The target was the ribonuclease VapC: MFLLDTNVISEPKRVRPDAGVIAWLADQLLSDLHLSVITVGELRRGIVRLEPGRRRNDLDYWLSDLLLRYGERILPVDLEVTERWAALAESARKLGRISEMTDELIAATAHVHGLTLVTRNIRHFEHSGCRLLSPWSE

The starting design was a 65-residue minibinder: RRLTRAERRPLLRRLAERAVPRQIERAEAAGISVEPGVYPPGNVFDLLREEVRATPYGPELMEYL

Co-folded model of the target and the binder:
């Protein structure tokens, strides 16, 4: 059971996607894949920054379809996640690590739900206590 | 017989390696720069599905796509 970070879910939309990541995604059951609401917000923010036009409309359509397909597997930032985030954020601060709140909330979501966090950058999360996987390491 | 996971993953990787150049070509035909963060028309999975359908394993692999 997996939580996909923003770079993983968006890889198929890149001009030059990594073939290993595409193969990994293609080999997964959709029911095993989860997203954080934080990732949805990041994707939406990237779309709203674009000028109106065909490319923005394509991405709007893609995001709408993604929301429909994932449904309840889009996980909220609720009380349990925020309490877990507080512990993760303090731990990162004590280790002197510069960490974005969005990354910390994604890691907290994975931890609360017992999900493996799938990410391009394992080093960003290696102190989060989460199980980690990078399809780019193939 | 059905493919194991160990057989399926390398095959999907090889098919994805065939789809990626087509994604780049499609972006260039649309006048989109080949730069990090630039999104071409469509999704590489459309191209991957085409590659999968052209193999003897098409029906089985389409269960995952």
């Amino acid at each position: 059971m997996f939580l996909l970070d923003t770079n993983v879910i968006s890889e198929p939309k890149r001009v030059r996607p990594d073939a290993g990541v595409i193969a990994w995604l293609a080999d997964q059951l959709l029911s095993d894949l989860h997203l954080s609401v934080i990732t949805v917000g990041e994707l939406r923010r990237g779309i709203v920054r674009l000028e109106p036009g065909r490319r923005r409309n394509d991405l709007d359509y893609w995001l709408s379809d993604l929301l429909l397909r994932y449904g309840e597997r889009i996980l909220p930032v609720d009380l349990e996640v925020t309490e877990r985030w507080a512990a993760l954020a303090e731990s990162a601060r004590k280790l002197g690590r510069i960490s974005e709140m969005t990354d910390e909330l994604i890691a907290a979501t994975a931890h609360v739900h017992g999900l493996t966090l799938v990410t391009r950058n394992i080093r960003h999360f290696e102190h989060s206590g989460c199980r980690l996987l990078s399809p780019w390491s193939e | 017989r059905r493919l194991t996971r160990a057989e399926r993953r390398p095959l999907l990787r090889r098919l994805a390696e065939r789809a990626v150049p087509r994604q780049i070509e499609r972006a260039e035909a649309a006048g989109i720069s080949v730069e990090p963060g630039v999104y071409p028309p469509g999704n590489v999975f459309d191209l991957l599905r085409e590659e999968v359908r052209a193999t003897p394993y098409g029906p089985e692999l389409m269960e995952y796509l």

The site centred on a target loop, Arg14 to Pro17, and the helical stretches on either side of it. The binder's first helix ran along this surface, with arginines beside target Asp27, Leu12 and Ala16 against an alanine-rich target helix, and Gln23 at the target loop. A long binder loop covered target Lys13 to Val15, and binder Val44 and Phe45 met a hydrophobic patch around target Ile22.

Every structure and binding outcome here was computed by a predictive model, and none was measured. Each round mutated the best design so far, called the reference.

## Round 1: Val38

Leucine in place of binder Val38 yielded a design predicted to grip the target about as firmly as the starting reference. Both side chains only grazed target Val15 and Arg55 from the binder's loop, so the extra carbon seemed to find nothing useful to cover. Valine stayed.

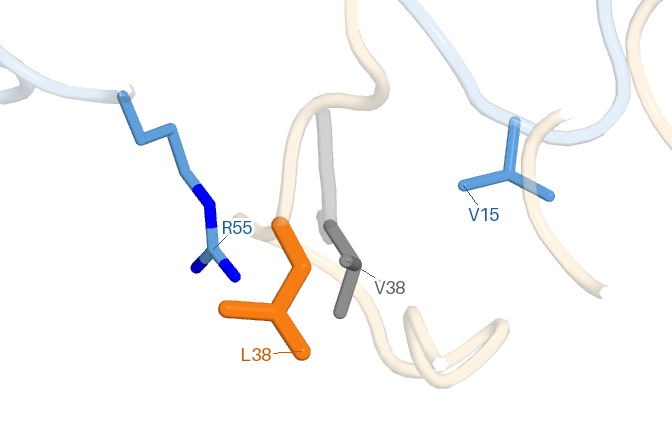
Leucine (orange) in place of binder Val38 (gray), with target Val15 and Arg55 (blue). Each close-up shows one of several predicted models, with close polar atoms joined by dashes; the text follows the consensus of the predictions, so the two can differ.

## Round 2: Gln23

With serine in place of binder Gln23, predicted affinity fell below that of the reference. Glutamine had reached from the first helix to hydrogen-bond with the backbone of target Arg14 while resting against Val15 and Pro17. The model could not place the variant reliably, but serine was probably too short to do the same jobs. Glutamine was kept.

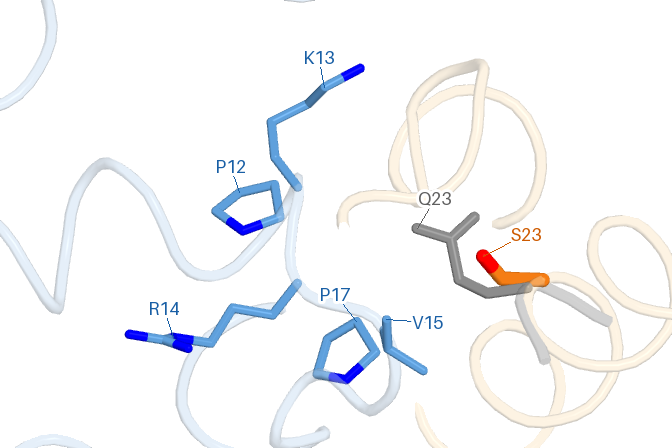
Serine in place of binder Gln23, with target residues including Arg14, Val15 and Pro17.

## Round 3: Arg5 and Tyr39

According to the model, tyrosine in place of binder Arg5, together with tryptophan in place of Tyr39, decreased binding. In the loop, tryptophan kept the contacts with target Lys13 and Leu59 and added Ser10 and Trp62. In the first helix, however, Tyr5 merely lay against target Asp27 where arginine had formed a salt bridge, and binder Arg9 lost its bridge too. Lost charge pairing may have outweighed the added packing, though neither mutation was tested alone. Both were dropped.

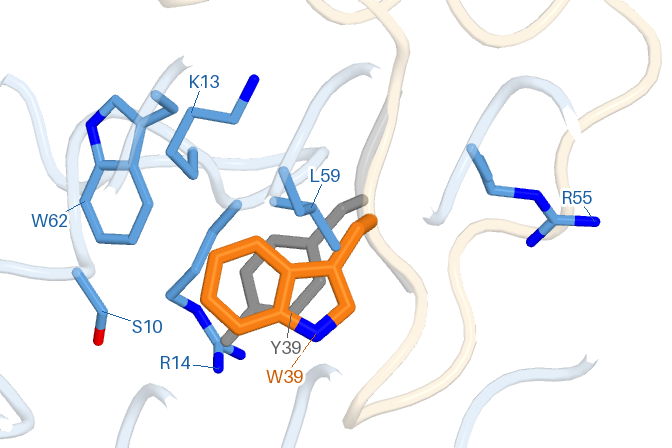
Tryptophan in place of binder Tyr39, with target residues including Ser10, Lys13, Leu59 and Trp62.

## Round 4: Leu12

Against the reference, the variant with lysine in place of binder Leu12 lost on predicted affinity. Leucine had packed from the first helix against target Ala26 and Asp27. Lysine might have seemed a natural partner for that aspartate, yet no dependable complex emerged. Putting a charge where a nonpolar side chain had covered the target was a plausible cost, and leucine remained.

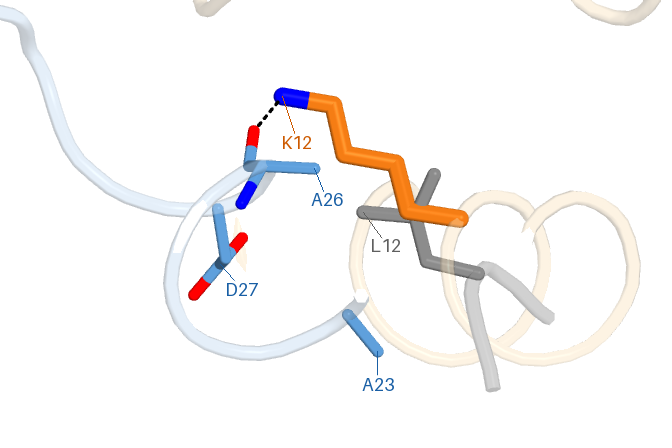
Lysine in place of binder Leu12, with target Ala23, Ala26 and Asp27.

## Round 5: Val34

Threonine in place of binder Val34 gave a design expected to hold the target more firmly than the reference. Both residues sat against target Val15 from the binder's loop. Threonine preserved valine's branched shape while exchanging a methyl for a hydroxyl, but no new contact explained the gain. This design became the reference.

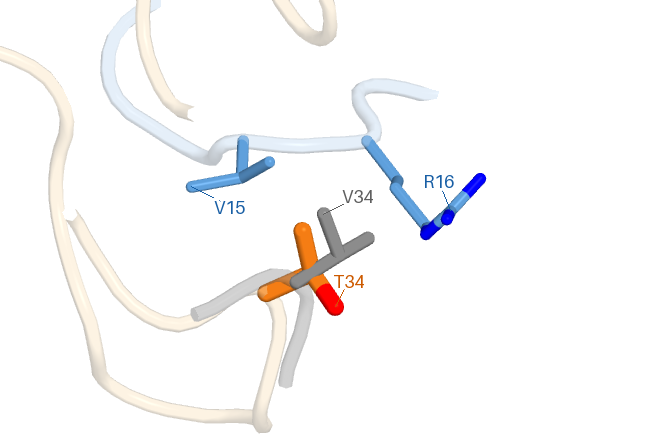
Threonine in place of binder Val34, with target Val15 and Arg16.

## Round 6: Val38

Next came threonine in place of binder Val38, and computed affinity was neither clearly raised nor lowered. A glancing contact with target Val15 became a hydrogen bond between the two backbones. Such a bond did not involve the new hydroxyl, and its appearance was not enough to improve the design. The mutation was set aside.

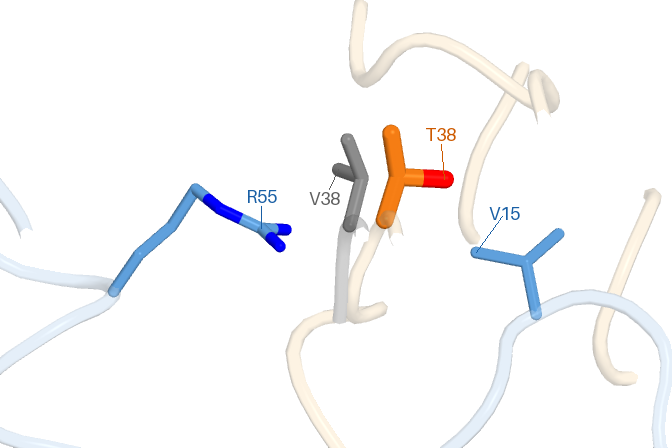
Threonine in place of binder Val38, with target Val15 and Arg55.

## Round 7: Asn43

In the model, aspartate in place of binder Asn43 left binding essentially unaffected. In the reference, this loop asparagine only brushed target Pro12, Lys13 and Trp62. The similarly sized aspartate settled against target Pro12 and Lys13, but its negative charge formed no salt bridge with the lysine. Asparagine stayed.

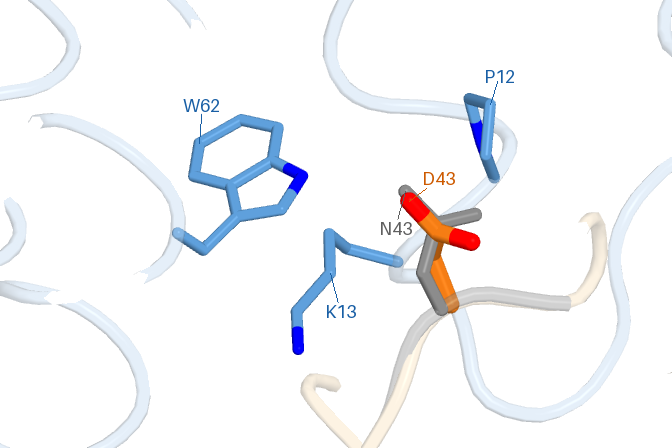
Aspartate in place of binder Asn43, with target Pro12, Lys13 and Trp62.

## Round 8: Glu17

The variant with alanine in place of binder Glu17 trailed the reference in predicted affinity. Glutamate had leaned from the first helix onto target Ala19, which alanine scarcely reached, and binder Pro40 also lost its contact with target Lys13. Glutamate's methylene groups may have supplied useful packing, a role easily overlooked in a charged residue. It was retained.

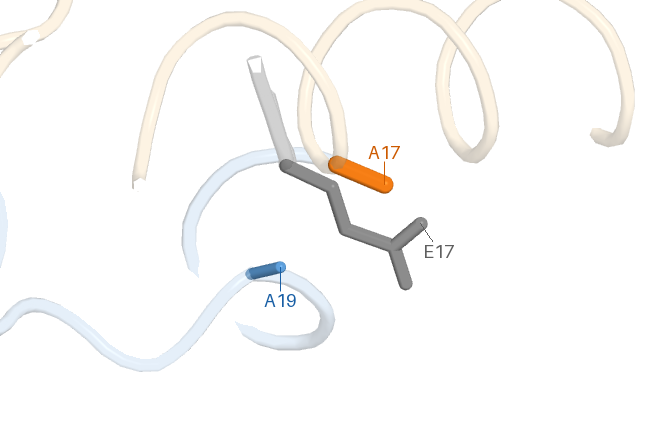
Alanine in place of binder Glu17, with target Ala19.

## Round 9: Leu12 and Ala16

Isoleucine in place of binder Leu12 and leucine in place of Ala16 produced a design predicted to grip far less firmly than the reference. Leu12 had covered target Ala23, Ala26 and Asp27, while Ala16 fitted against target Ala19 and Ile22. The variant had no trustworthy placement and was discarded. Extra bulk at 16 could have pushed the helices apart, or branching near the backbone at 12 could have spoiled the fit; the round could not separate these explanations.

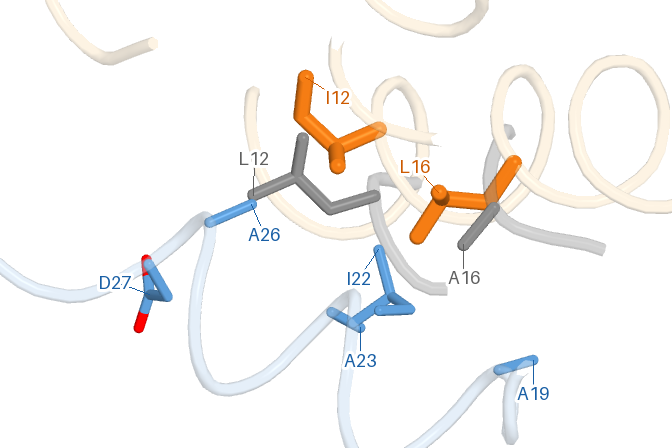
Isoleucine in place of binder Leu12 and leucine in place of Ala16, with target Ala19, Ile22, Ala23, Ala26 and Asp27.

## Round 10: Asn43

With tyrosine in place of binder Asn43, modelled affinity was lowered relative to the reference. The ring packed against target Pro12, Lys13 and Trp62, which asparagine had only skimmed. Elsewhere, binder Gln23 lost a hydrogen bond to the backbone of target Pro12, and binder Glu17 left target Ala19. Accommodating the ring may have shifted the first helix, and the mutation was dropped.

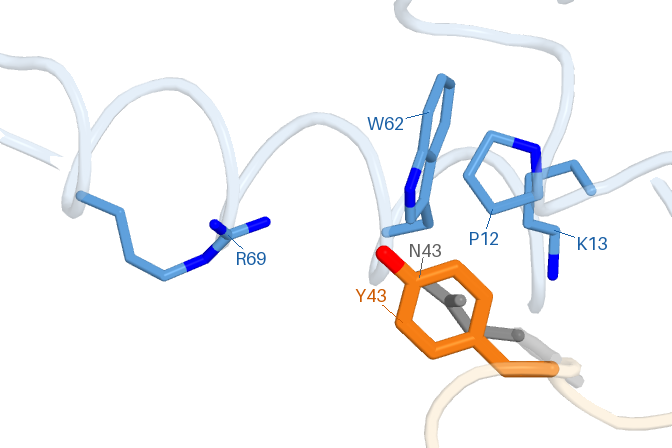
Tyrosine in place of binder Asn43, with target Pro12, Lys13, Trp62 and Arg69.

## Round 11: Arg8 and Asn43

According to the model, proline in place of binder Arg8, with methionine in place of Asn43, greatly decreased binding. Arg8 had formed a salt bridge with target Asp27, whereas Asn43 was only in light contact, and the variant's position was too uncertain to interpret. Proline was the likelier culprit, since it removed both a charge and a backbone hydrogen-bond donor from a helix, but it was not tested alone. Neither mutation was kept.

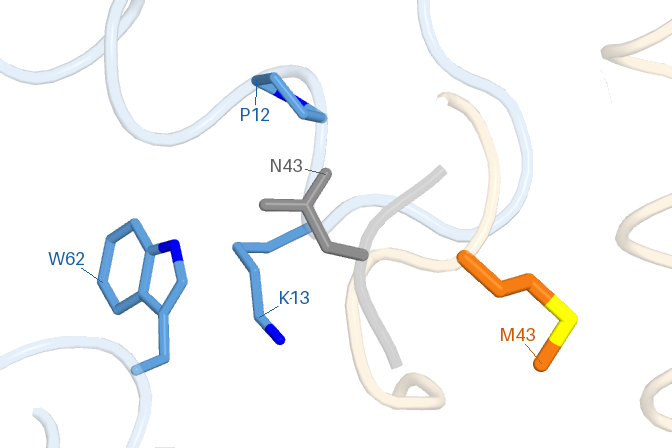
Methionine in place of binder Asn43, with target Pro12, Lys13 and Trp62.

## Round 12: Tyr39

Against the reference, proline in place of binder Tyr39 roughly tied on predicted affinity. This loop position kept its contact with target Leu59 and traded Lys13 and Arg14 for Arg55. Binder Ala16 gained contact with target Ala23, while binder Gln23 and Ile24 lost their packing against target Val15. The aromatic ring appeared dispensable, but without a gain the reference stood.

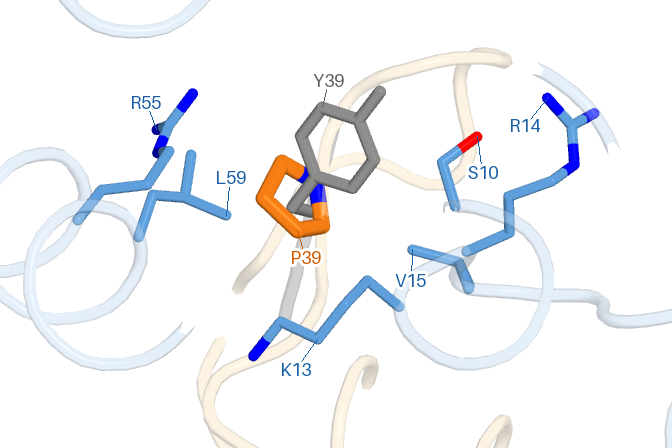
Proline in place of binder Tyr39, with target residues including Lys13, Arg14, Arg55 and Leu59.

## Round 13: Tyr64 and Leu65

Phenylalanine in place of binder Tyr64 and tyrosine in place of Leu65 yielded a design expected to hold on about as firmly as the reference. At the binder's C-terminus, position 64 still only skirted the target, and position 65 still rested on target Ala26. Binder Arg5 lost its salt bridge to target Asp27, and binder Pro40 its contact with target Lys13, at no evident net cost. The pair was not carried forward.

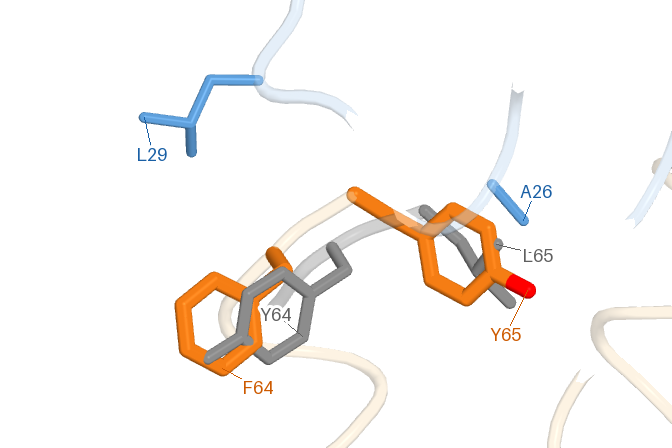
Phenylalanine in place of binder Tyr64 and tyrosine in place of Leu65, with target Ala26 and Leu29.

## Round 14: Ile32

For arginine in place of binder Ile32, computed affinity stayed about level with the reference. The loop isoleucine had lain against target Arg55, whereas arginine found no lasting partner, perhaps because the like charges avoided each other. Some first-helix packing against target Ala19 and Val15 also disappeared, including the Glu17 contact, so losing that contact was not always costly. The reference was unchanged.

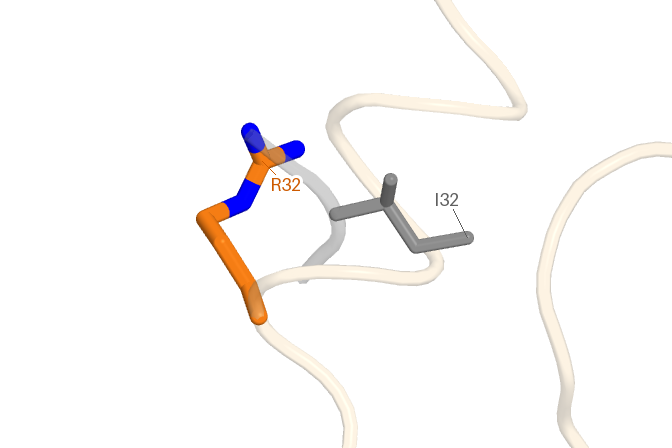
Arginine in place of binder Ile32, with the earlier binder laid onto the new pose and no target residue near enough to draw.

## Round 15: Leu12

The model indicated that threonine in place of binder Leu12 decreased binding. Threonine kept the contact with target Ala23 but no longer packed against Ala26 or Asp27. Along the same helix, binder Ala16 switched from target Ala19 to Ala23, and binder Glu17 and Ile24 lost contacts. Together with the lysine result, this suggested that the position needed both reach and nonpolar character. Leucine stayed.

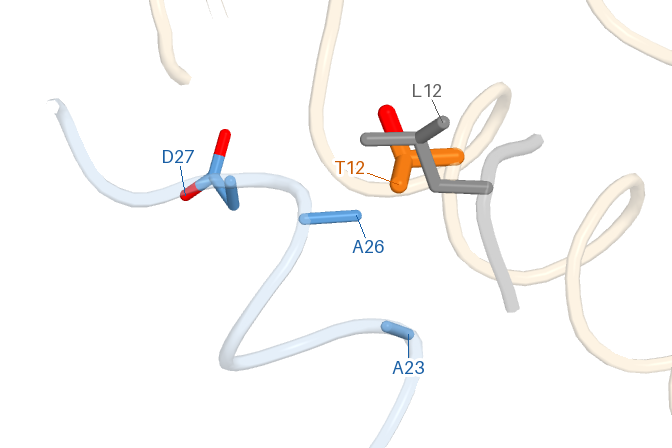
Threonine in place of binder Leu12, with target Ala23, Ala26 and Asp27.

## Round 16: Tyr64 and Leu65

The variant with methionine in place of both binder Tyr64 and Leu65 beat the reference on predicted affinity. Local contacts did not explain this: Met64 only grazed target Ala26 to Gln28, and Met65 touched target Ala26 less than leucine had. Farther away, binder Arg13 gained a salt bridge with target Glu138, while binder Arg5 lost its bridge to target Asp27. The benefit may therefore have been indirect. Both methionines entered the new reference, alongside Thr34.

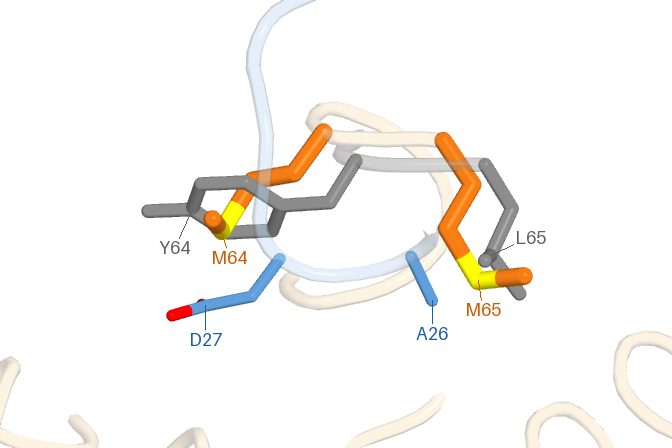
Methionine in place of binder Tyr64 and Leu65, with target Ala26 and Asp27.

## Round 17: Arg13

Valine in place of binder Arg13 gave a design predicted to grip less firmly than the reference. Valine lay against target Ala23 but could not keep the salt bridge to target Glu138. Binder Arg9 also lost contact with target Ala23, and renewed bonding between binder Arg5 and target Asp27 did not compensate. The missing charge pair, or valine's poorer fit to a helical backbone, could have accounted for the loss. Arginine was retained.

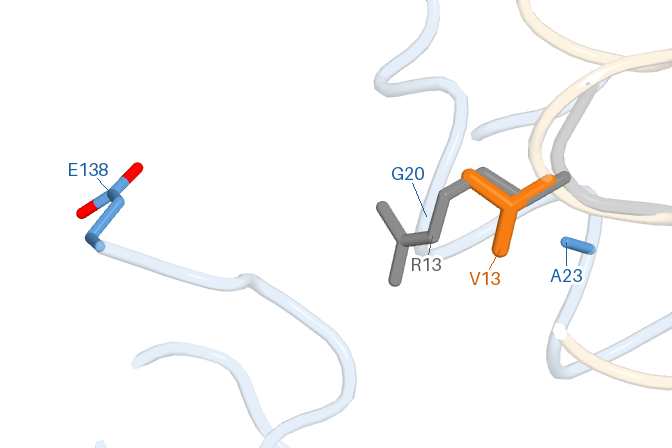
Valine in place of binder Arg13, with target Gly20, Ala23 and Glu138.

## Round 18: Pro40

With alanine in place of binder Pro40, predicted affinity rose far above that of the reference. Proline had packed against target Lys13, Arg14 and Val15. Alanine kept the Val15 contact and formed a backbone-to-backbone hydrogen bond with target Lys13. More backbone hydrogen bonds appeared along the loop, from binder Thr34, Gly37 and Val38 to target Arg16, Arg14 and Val15, respectively.

Removing the proline ring both supplied an amide hydrogen and freed the backbone to rotate, which probably let the binder's loop align with the target's. This design became the reference.

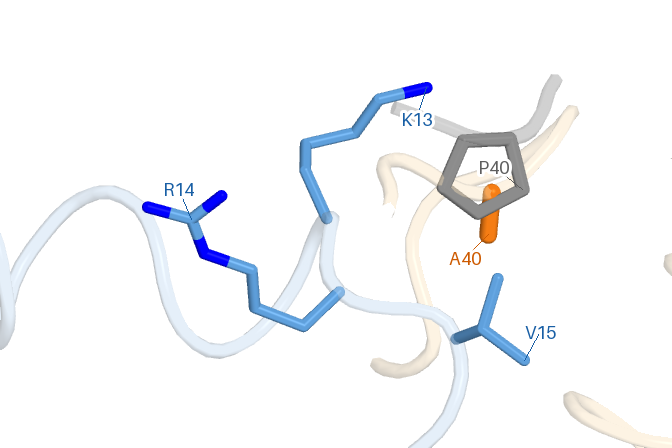
Alanine in place of binder Pro40, with target Lys13, Arg14 and Val15.

## Round 19: Val20 and Thr34

According to the model, threonine in place of binder Val20, combined with valine in place of Thr34, sharply decreased binding. Val20 had rested on target Pro17 from the first helix, and Thr34 had touched target Val15 and bonded through its backbone to target Arg16. No reliable complex was obtained. The mutation at 34 undid an earlier gain, and the one at 20 may have set a hydroxyl against a nonpolar ring, but their shares of the loss were unknown. Both were dropped.

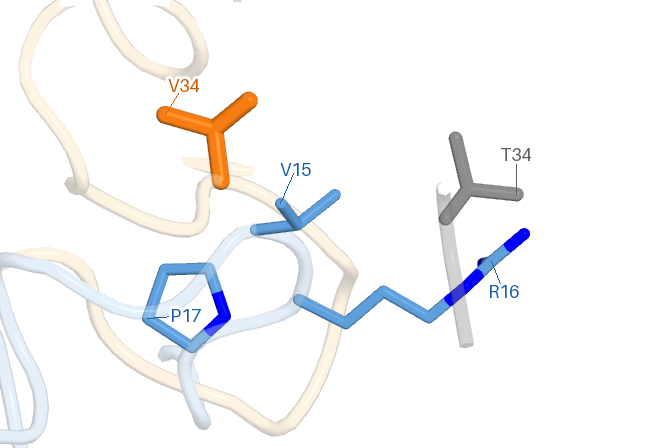
Valine in place of binder Thr34, with the variant laid onto the earlier design's pose beside target Val15, Arg16 and Pro17.

## The final design and what the target wanted

The best design overall came from round 18: RRLTRAERRPLLRRLAERAVPRQIERAEAAGISTEPGVYAPGNVFDLLREEVRATPYGPELMEMM

It carried threonine in place of Val34, alanine in place of Pro40, and methionine in place of both Tyr64 and Leu65. It was predicted to bind far better than the starting design, and its interface was modelled with confidence.

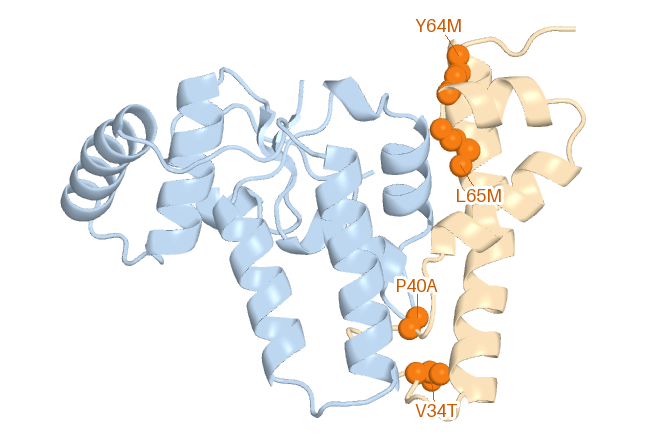
The final complex, with the target pale blue, the binder pale orange and the side chains that differ from the start as orange spheres.

The predictions favored a binder loop able to hydrogen-bond through its backbone along target Lys13 to Arg16, with alanine at binder position 40 giving the largest gain and threonine preferred to valine at 34. Binder positions 32, 38 and 39 tolerated single mutations without improving. Binder Val44 and Phe45 covered the hydrophobic patch around target Ile22, though they were never varied, and the terminal methionines helped as a pair despite little direct contact.

On the binder's first helix, the predictions favored leucine at 12 over the target's alanines, glutamine at 23 to reach the target backbone, glutamate over alanine at 17, and arginine at 13 near target Glu138. Arginines facing target Asp27, a small residue at 16 and a nonpolar one at 20 also seemed worth preserving, though only paired mutations tested them. The choices to avoid were polar or charged side chains at 12, shortening 17 or 23, a bulky ring at 43, and proline at 40, where the modelled interface made use of a free backbone amide.